The target was a ricin B lectin domain-containing protein from Agaricomycetes, with this sequence: MPALDTGRYIITNVKYGNLAVLPDANDESDIIAGVEENNPGEKWNVTLLNNRKFTIKNHGFDHFAGCETRPEKGDTVFGRERNKQWVIRETRIKGRYTISPTDGDVFWGLPDGESETPITLASTPNDSKNQWTFTETSA

The starting binder was an antibody Fv: VH: QITLKESGPTLVKPTQTLTLTCTFSGFSARDYALYMSWIRQPPGKALEWLASIQRNDRKHYNPSLKSRLTVTKDTSKNQVVLTMTNMDPVDTATYYCARRGGGGFLYWGQGTLVTVSS VL: DIQMTQSPSSLSTSVGDRVTITCRASQDIEDNLAWYQQKPGKAPKLLIYDATSLKSGVASRFSGSGSGTDFTFTISSLQPEDVATYFCQQRKDRPYTFGQGTKLEIK

A model of the two together, with the target as the first chain:
Amino acid sequence: MPALDTGRYIITNVKYGNLAVLPDANDESDIIAGVEENNPGEKWNVTLLNNRKFTIKNHGFDHFAGCETRPEKGDTVFGRERNKQWVIRETRIKGRYTISPTDGDVFWGLPDGESETPITLASTPNDSKNQWTFTETSA
Amino acid sequence: QITLKESGPTLVKPTQTLTLTCTFSGFSARDYALYMSWIRQPPGKALEWLASIQRNDRKHYNPSLKSRLTVTKDTSKNQVVLTMTNMDPVDTATYYCARRGGGGFLYWGQGTLVTVSS
Amino acid sequence: DIQMTQSPSSLSTSVGDRVTITCRASQDIEDNLAWYQQKPGKAPKLLIYDATSLKSGVASRFSGSGSGTDFTFTISSLQPEDVATYFCQQRKDRPYTFGQGTKLEIK
């Protein structure tokens, strides 16, 4: 039974409750922590691929979540036109997920609970600040 | 209209420290897409990436030169500053600032030639 | 560091001819390659990213192909304004490294 299906989601940080938000349509803008304001950059089209990896495309600005190649701890994630594949894996706690690039042992995380803090790649997947929930939405 | 412009000395003596400033317009140092880099090109030779700085002050340096390089930004002035210590004649090059975009370095300054000689 | 080797180092050909320039990476870089055009005294201009994707606003006579370690840049029909140095850049790993360049001239 797949834990996460193809769909449109709001992606929420487990520890801090901030949303993953793409703030604008500029090429390679950082994805940031945002508040729930029903804005277009807070919704994500998450697609499960045949190879069991995912793409994560911003619904409002039509850019994919991406990162640098051979990503390192502390690198930001950002929106770009070309897709990037992600590993989305449920933790031991149902409904909580890690998001990692296919080519690095690093995970989407937030270093604090402040608004506009960039999502950065972290090395501690068991820390709730580096875990996310996916809440399906239709719009 | 996005523009970048490098400024600083054009002649430096060996062992001196070079300081270059990139002033940009058409975007802000507060923009979420801010990712600025310094790149140099010795006459007739390949480009060499030196350093990068992001909106959140995350920095990367070319490992071969990292002990000599410091990159900083001044958000209020829309400027990025490169400092390179212990200059040598082999460091003679055109120095560019650039901004990431489009899967590469999309926006470039005109460059400034820095000559290192006694 | 990943080394990028271009060939040829220079090329002289006629208007309307097909131009082919190659770039080889010392390691597998997948499609993480960009091509730039640099005219004398000017900053580089990004033409192609991700090995094959033409940057918006770039003429359709320019194209790129390849993946892994071997990459090709093509001008389908050389125009007078295409006289420049062309070079590749790998973007797989920092430090991002550039090819030595290919100087293109018209006979």

The site consisted mostly of target loops, rich in acidic residues such as Glu28, Asp30, Glu68, Glu72, Asp75 and Glu116. Among them lay the basic Arg70 and Arg82 and the uncharged Thr69, Thr76 and Pro118. Numbering is sequential along each chain and follows no antibody scheme. All structures and effects on binding were computed, and none was tested experimentally.

The first mutant changed light-chain aspartate 93 to serine in CDR-L3. The aspartate's contacts were unknown, because the starting antibody could not be placed reliably on the target. The predicted effect was negative. The mutant had no dependable pose either, so the cause remained unclear, and the starting design stayed the parent.

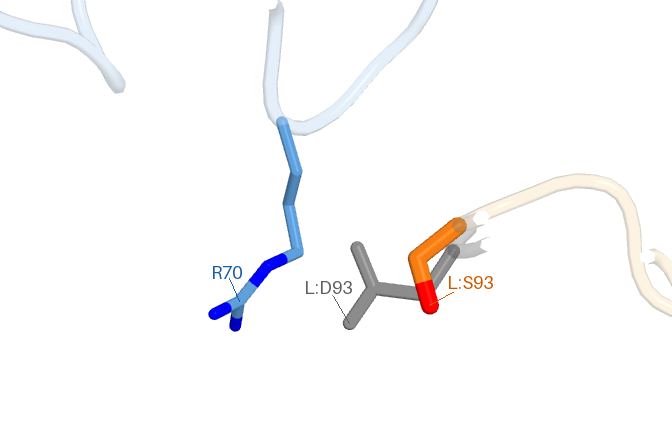
Light-chain aspartate 93 (gray) to serine (orange), with target Arg70 (blue). Dashes in these pictures mark polar contacts in a single prediction; the text goes by what most predictions agree on, which may be fewer bonds.

Heavy-chain asparagine 56 to histidine altered a CDR-H2 residue whose contacts were likewise unknown. This substitution was predicted to be advantageous, and the mutant became the parent. The antibody now had a credible pose, with the histidine against target Pro118. Packing between the two rings may have helped anchor the loop.

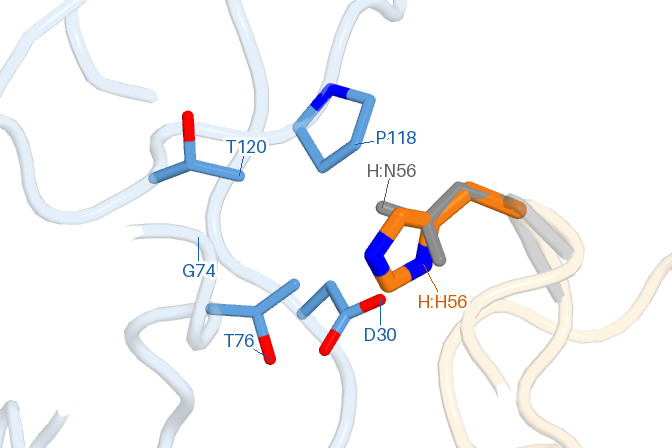
Heavy-chain asparagine 56 to histidine, with target Thr76, Pro118 and Thr120.

In CDR-H1, heavy-chain alanine 33, which rested against target Ser29, was changed to leucine. The predicted effect was strongly negative, and alanine stayed. The mutant could not be positioned with confidence, leaving no contacts to explain the loss.

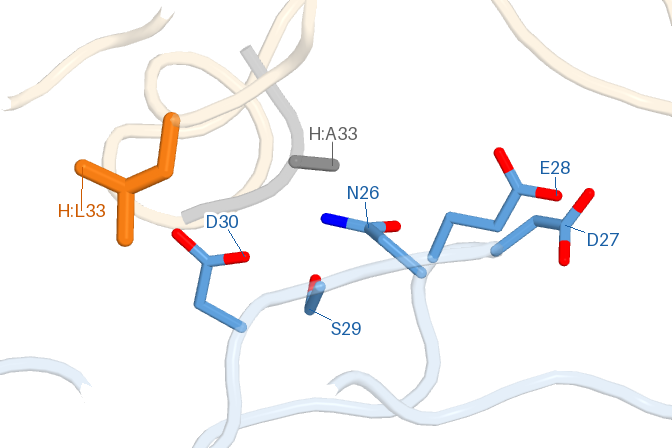
Heavy-chain alanine 33 to leucine, overlaid on the parent's pose, with target Asn26 through Asp30.

Light-chain arginine 91 to tyrosine replaced a CDR-L3 residue whose backbone hydrogen-bonded to target Thr69. It was predicted to be severely damaging and was dropped. No reliable pose emerged, although giving up a positive charge could plausibly be costly against so acidic a site.

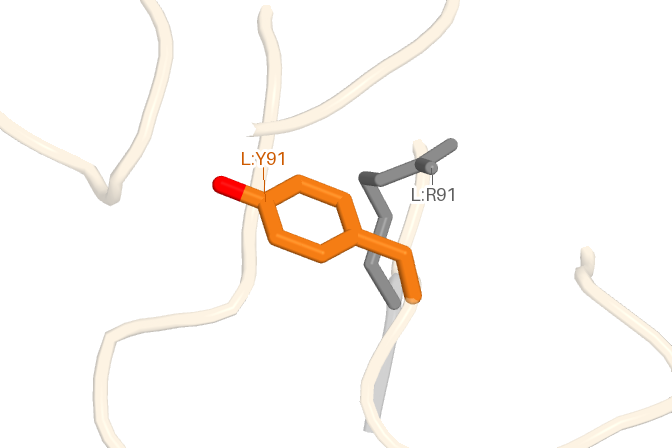
Light-chain arginine 91 to tyrosine, overlaid on the parent's pose.

Its neighbor, light-chain lysine 92, was changed to tyrosine. The lysine made a backbone hydrogen bond to target Thr69 and lay against target Arg70, bringing two positive charges together. The predicted effect was positive, and the substitution was carried forward. Tyrosine preserved both contacts, probably relieving the repulsion while offering the arginine a flat aromatic surface.

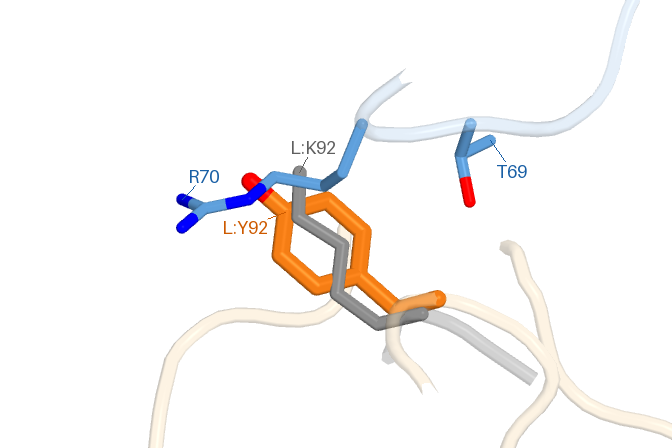
Light-chain lysine 92 to tyrosine, with target Thr69 and Arg70.

Next came heavy-chain tyrosine 35 to arginine, in CDR-H1, where the tyrosine only grazed target Glu68. Predicted to be highly advantageous, this mutant became the parent. The arginine formed a salt bridge with target Asp30, lay along Glu28, and hydrogen-bonded to Thr76 and the Glu28 backbone. Elsewhere, heavy-chain Arg58 gained packing against target Asp75, while heavy-chain Gln54 lost a hydrogen bond and heavy-chain Arg100 lost some packing. A long, positive side chain donating several hydrogen bonds in an acidic patch apparently outweighed those losses.

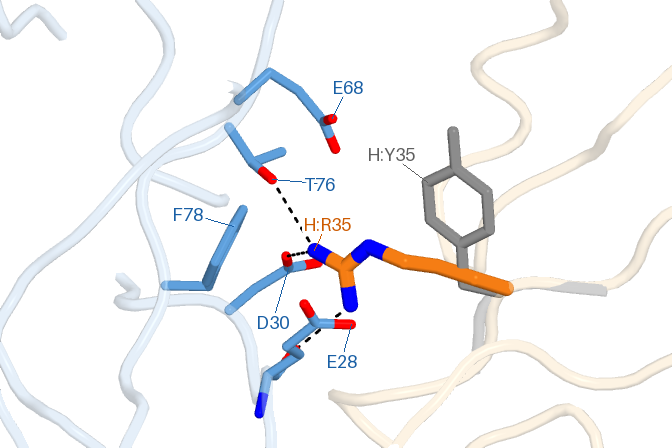
Heavy-chain tyrosine 35 to arginine, with target Glu28, Asp30, Glu68 and Thr76.

Heavy-chain histidine 60, a CDR-H2 residue in faint contact with target Glu72 and Asp75, was also changed to arginine. The substitution was predicted to be tolerated without benefit, so histidine remained. The arginine made salt bridges with both acids, but heavy-chain Arg58 lost its bridge to Glu72 and its packing on Asp75. The two arginines may simply have competed for the same partners.

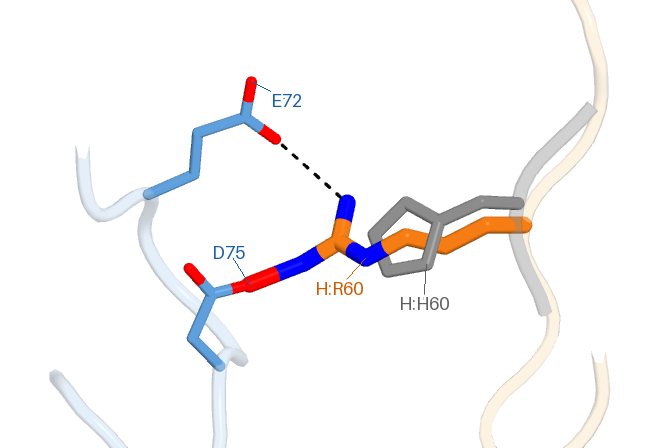
Heavy-chain histidine 60 to arginine, with target Glu72 and Asp75.

In CDR-L1, light-chain asparagine 32, hydrogen-bonded to target Thr69, was changed to aspartate. The predicted effect was neutral, and the parent was retained. Aspartate kept the bond, packed against Thr69 and added a salt bridge with target Arg82. The cost of stripping water from a new charge may have offset those gains.

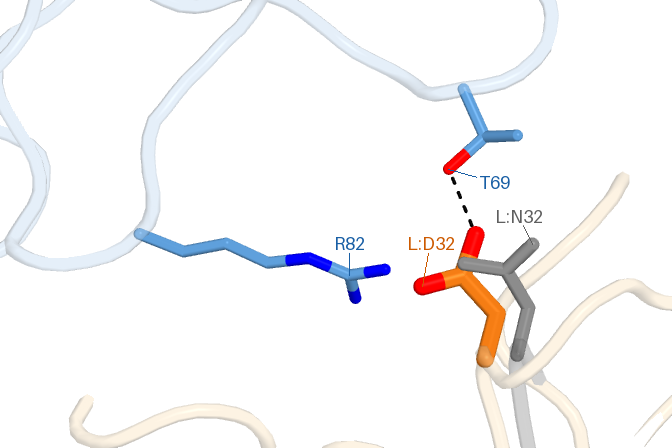
Light-chain asparagine 32 to aspartate, with target Thr69 and Arg82.

Light-chain arginine 94 to valine altered a CDR-L3 residue that formed salt bridges with target Glu72 and Asp75. This mutant was predicted to be very damaging and was set aside. Valine made no lasting target contact, and light-chain Tyr96 lost its hydrogen bond to target Glu68. The position seemed to need reach and positive charge, and valine had neither.

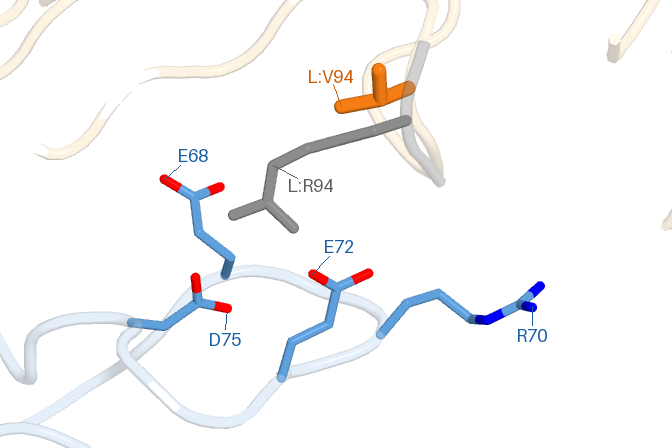
Light-chain arginine 94 to valine, with target Glu68, Arg70, Glu72 and Asp75.

Light-chain arginine 91, which in this parent only brushed target Glu28 and Thr69, was then changed to asparagine. The predicted effect was strongly negative, so arginine stayed. Asparagine made a backbone hydrogen bond to Thr69, and the heavy chain gained polar contacts, none of which explained the decline. Longer-range attraction between arginine and the acidic surface may have mattered more.

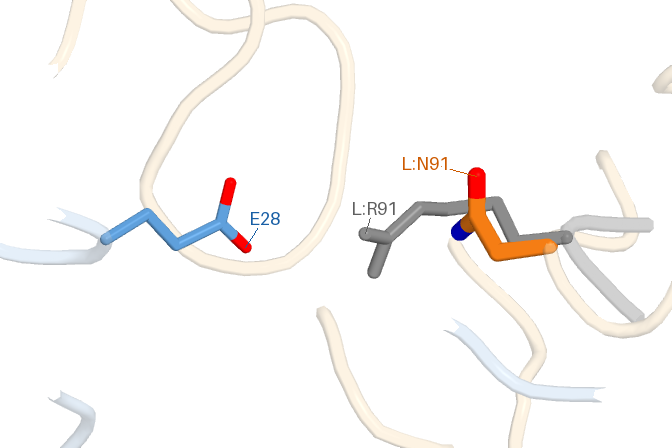
Light-chain arginine 91 to asparagine, with target Glu28.

Heavy-chain arginine 58 to isoleucine followed, in CDR-H2. The arginine formed salt bridges with target Glu72 and Asp75, hydrogen-bonded to the Lys73 backbone, and packed against Gly74 and Asp75. The substitution was predicted to be advantageous and joined the parent. Isoleucine merely skimmed target Gly74, Thr76 and Thr120, but heavy-chain Gln54, His56 and His60 gained hydrogen bonds to target Thr76, the Glu116 backbone and Asp75, respectively. The shorter side chain may have let the loop settle, at little cost because light-chain Arg94 already engaged both acids.

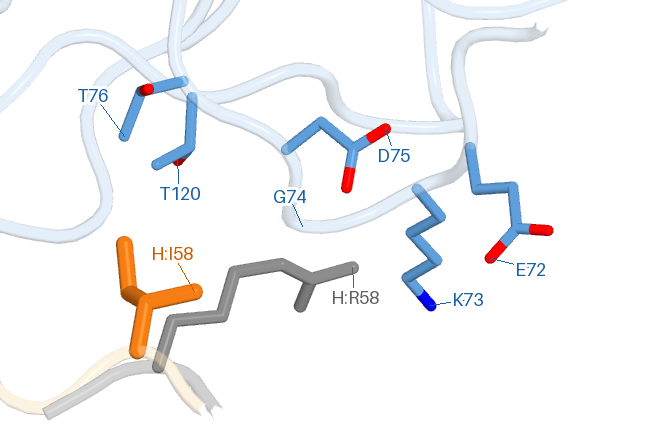
Heavy-chain arginine 58 to isoleucine, with target Glu72 through Thr76 and Thr120.

In CDR-H3, heavy-chain glycine 101, in marginal contact with target Asp27, was changed to histidine. This was predicted to be tolerated but brought no gain and was not kept. The histidine found no stable partner on the target, which may explain why it added nothing, and light-chain Arg91 lost a salt bridge with target Glu28.

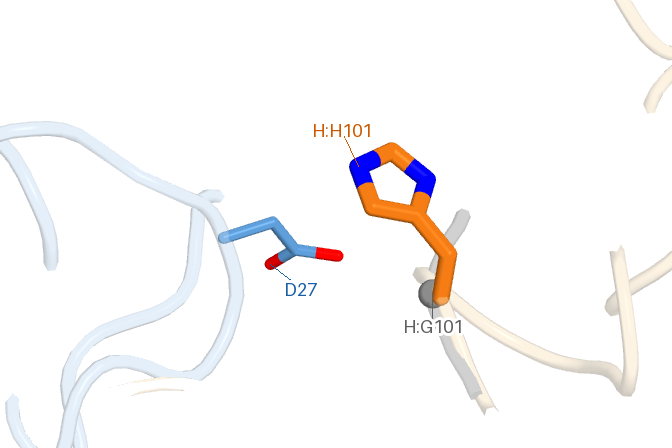
Heavy-chain glycine 101 to histidine, with target Asp27.

Light-chain arginine 91 to asparagine was tried again, now in a parent where the arginine formed that salt bridge with target Glu28. The predicted effect was negative, and the parent stood. Asparagine scarcely reached target Thr69, and heavy-chain Ala33 lost its packing on target Ser29. Heavy-chain Arg35 picked up a bridge to Glu28, but this apparently could not replace the missing charge.

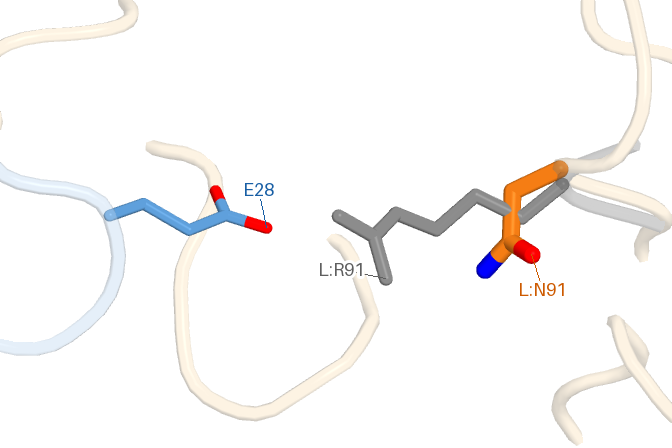
Light-chain arginine 91 to asparagine, shown with target Glu28.

Light-chain tyrosine 92, which lay against target Thr69 and Arg70, was changed to glutamine. The substitution was predicted to be damaging and was discarded. Glutamine still packed against Arg70 and made a backbone hydrogen bond to Thr69, but the packing on Thr69 disappeared, as did the bond to it from light-chain Asn32. Since glutamine is also uncharged, tyrosine's ring probably contributed something beyond relief of repulsion.

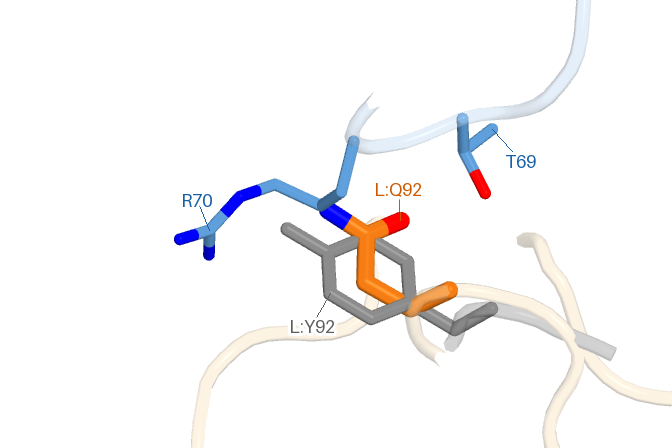
Light-chain tyrosine 92 to glutamine, with target Thr69 and Arg70.

Heavy-chain alanine 33, still resting on target Ser29, was changed to tyrosine. The predicted effect was negligible, and alanine was retained. Tyrosine packed against target Asn26 instead, perhaps an even trade. Size alone therefore seemed unlikely to explain the leucine result, although that mutant had a different parent.

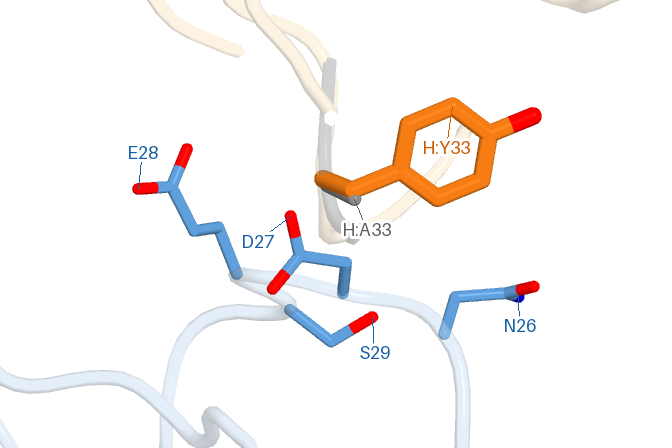
Heavy-chain alanine 33 to tyrosine, with target Asn26 through Ser29.

The best design overall had this sequence: VH: QITLKESGPTLVKPTQTLTLTCTFSGFSARDYALRMSWIRQPPGKALEWLASIQRHDIKHYNPSLKSRLTVTKDTSKNQVVLTMTNMDPVDTATYYCARRGGGGFLYWGQGTLVTVSS VL: DIQMTQSPSSLSTSVGDRVTITCRASQDIEDNLAWYQQKPGKAPKLLIYDATSLKSGVASRFSGSGSGTDFTFTISSLQPEDVATYFCQQRYDRPYTFGQGTKLEIK

It combined heavy-chain tyrosine 35 to arginine, asparagine 56 to histidine and arginine 58 to isoleucine with light-chain lysine 92 to tyrosine. Together these were predicted to be highly advantageous over the start, and the interface was modeled with confidence.

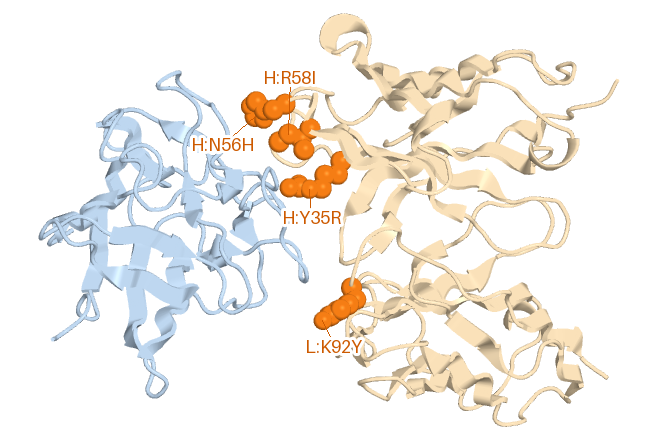
The final complex, with the target pale blue, the antibody pale orange and the substituted side chains as orange spheres.

Against this target, the predictions favored long, positive side chains at particular acidic patches: heavy-chain Arg35 at target Asp30, light-chain Arg91 near Glu28, and light-chain Arg94 at Glu72 and Asp75. They favored rings for packing, with heavy-chain His56 on target Pro118 and light-chain Tyr92 on target Thr69 and Arg70, and preferred uncharged isoleucine to arginine at heavy-chain position 58.

Several positions that were never varied also carried the modeled interface. Heavy-chain Tyr32 packed against target Pro23, Ser29, Ile32 and Glu116. Heavy-chain Arg55 paired with target Glu116, heavy-chain Arg100 with target Glu28 and Glu68, and light-chain Asp31 and Asp50 with target Arg82.

The predictions argued against uncharged replacements for light-chain Arg91 or Arg94, lysine or glutamine at light-chain 92, serine at light-chain 93 and leucine at heavy-chain 33. Extra salt bridges to target residues that already had partners brought no predicted gain.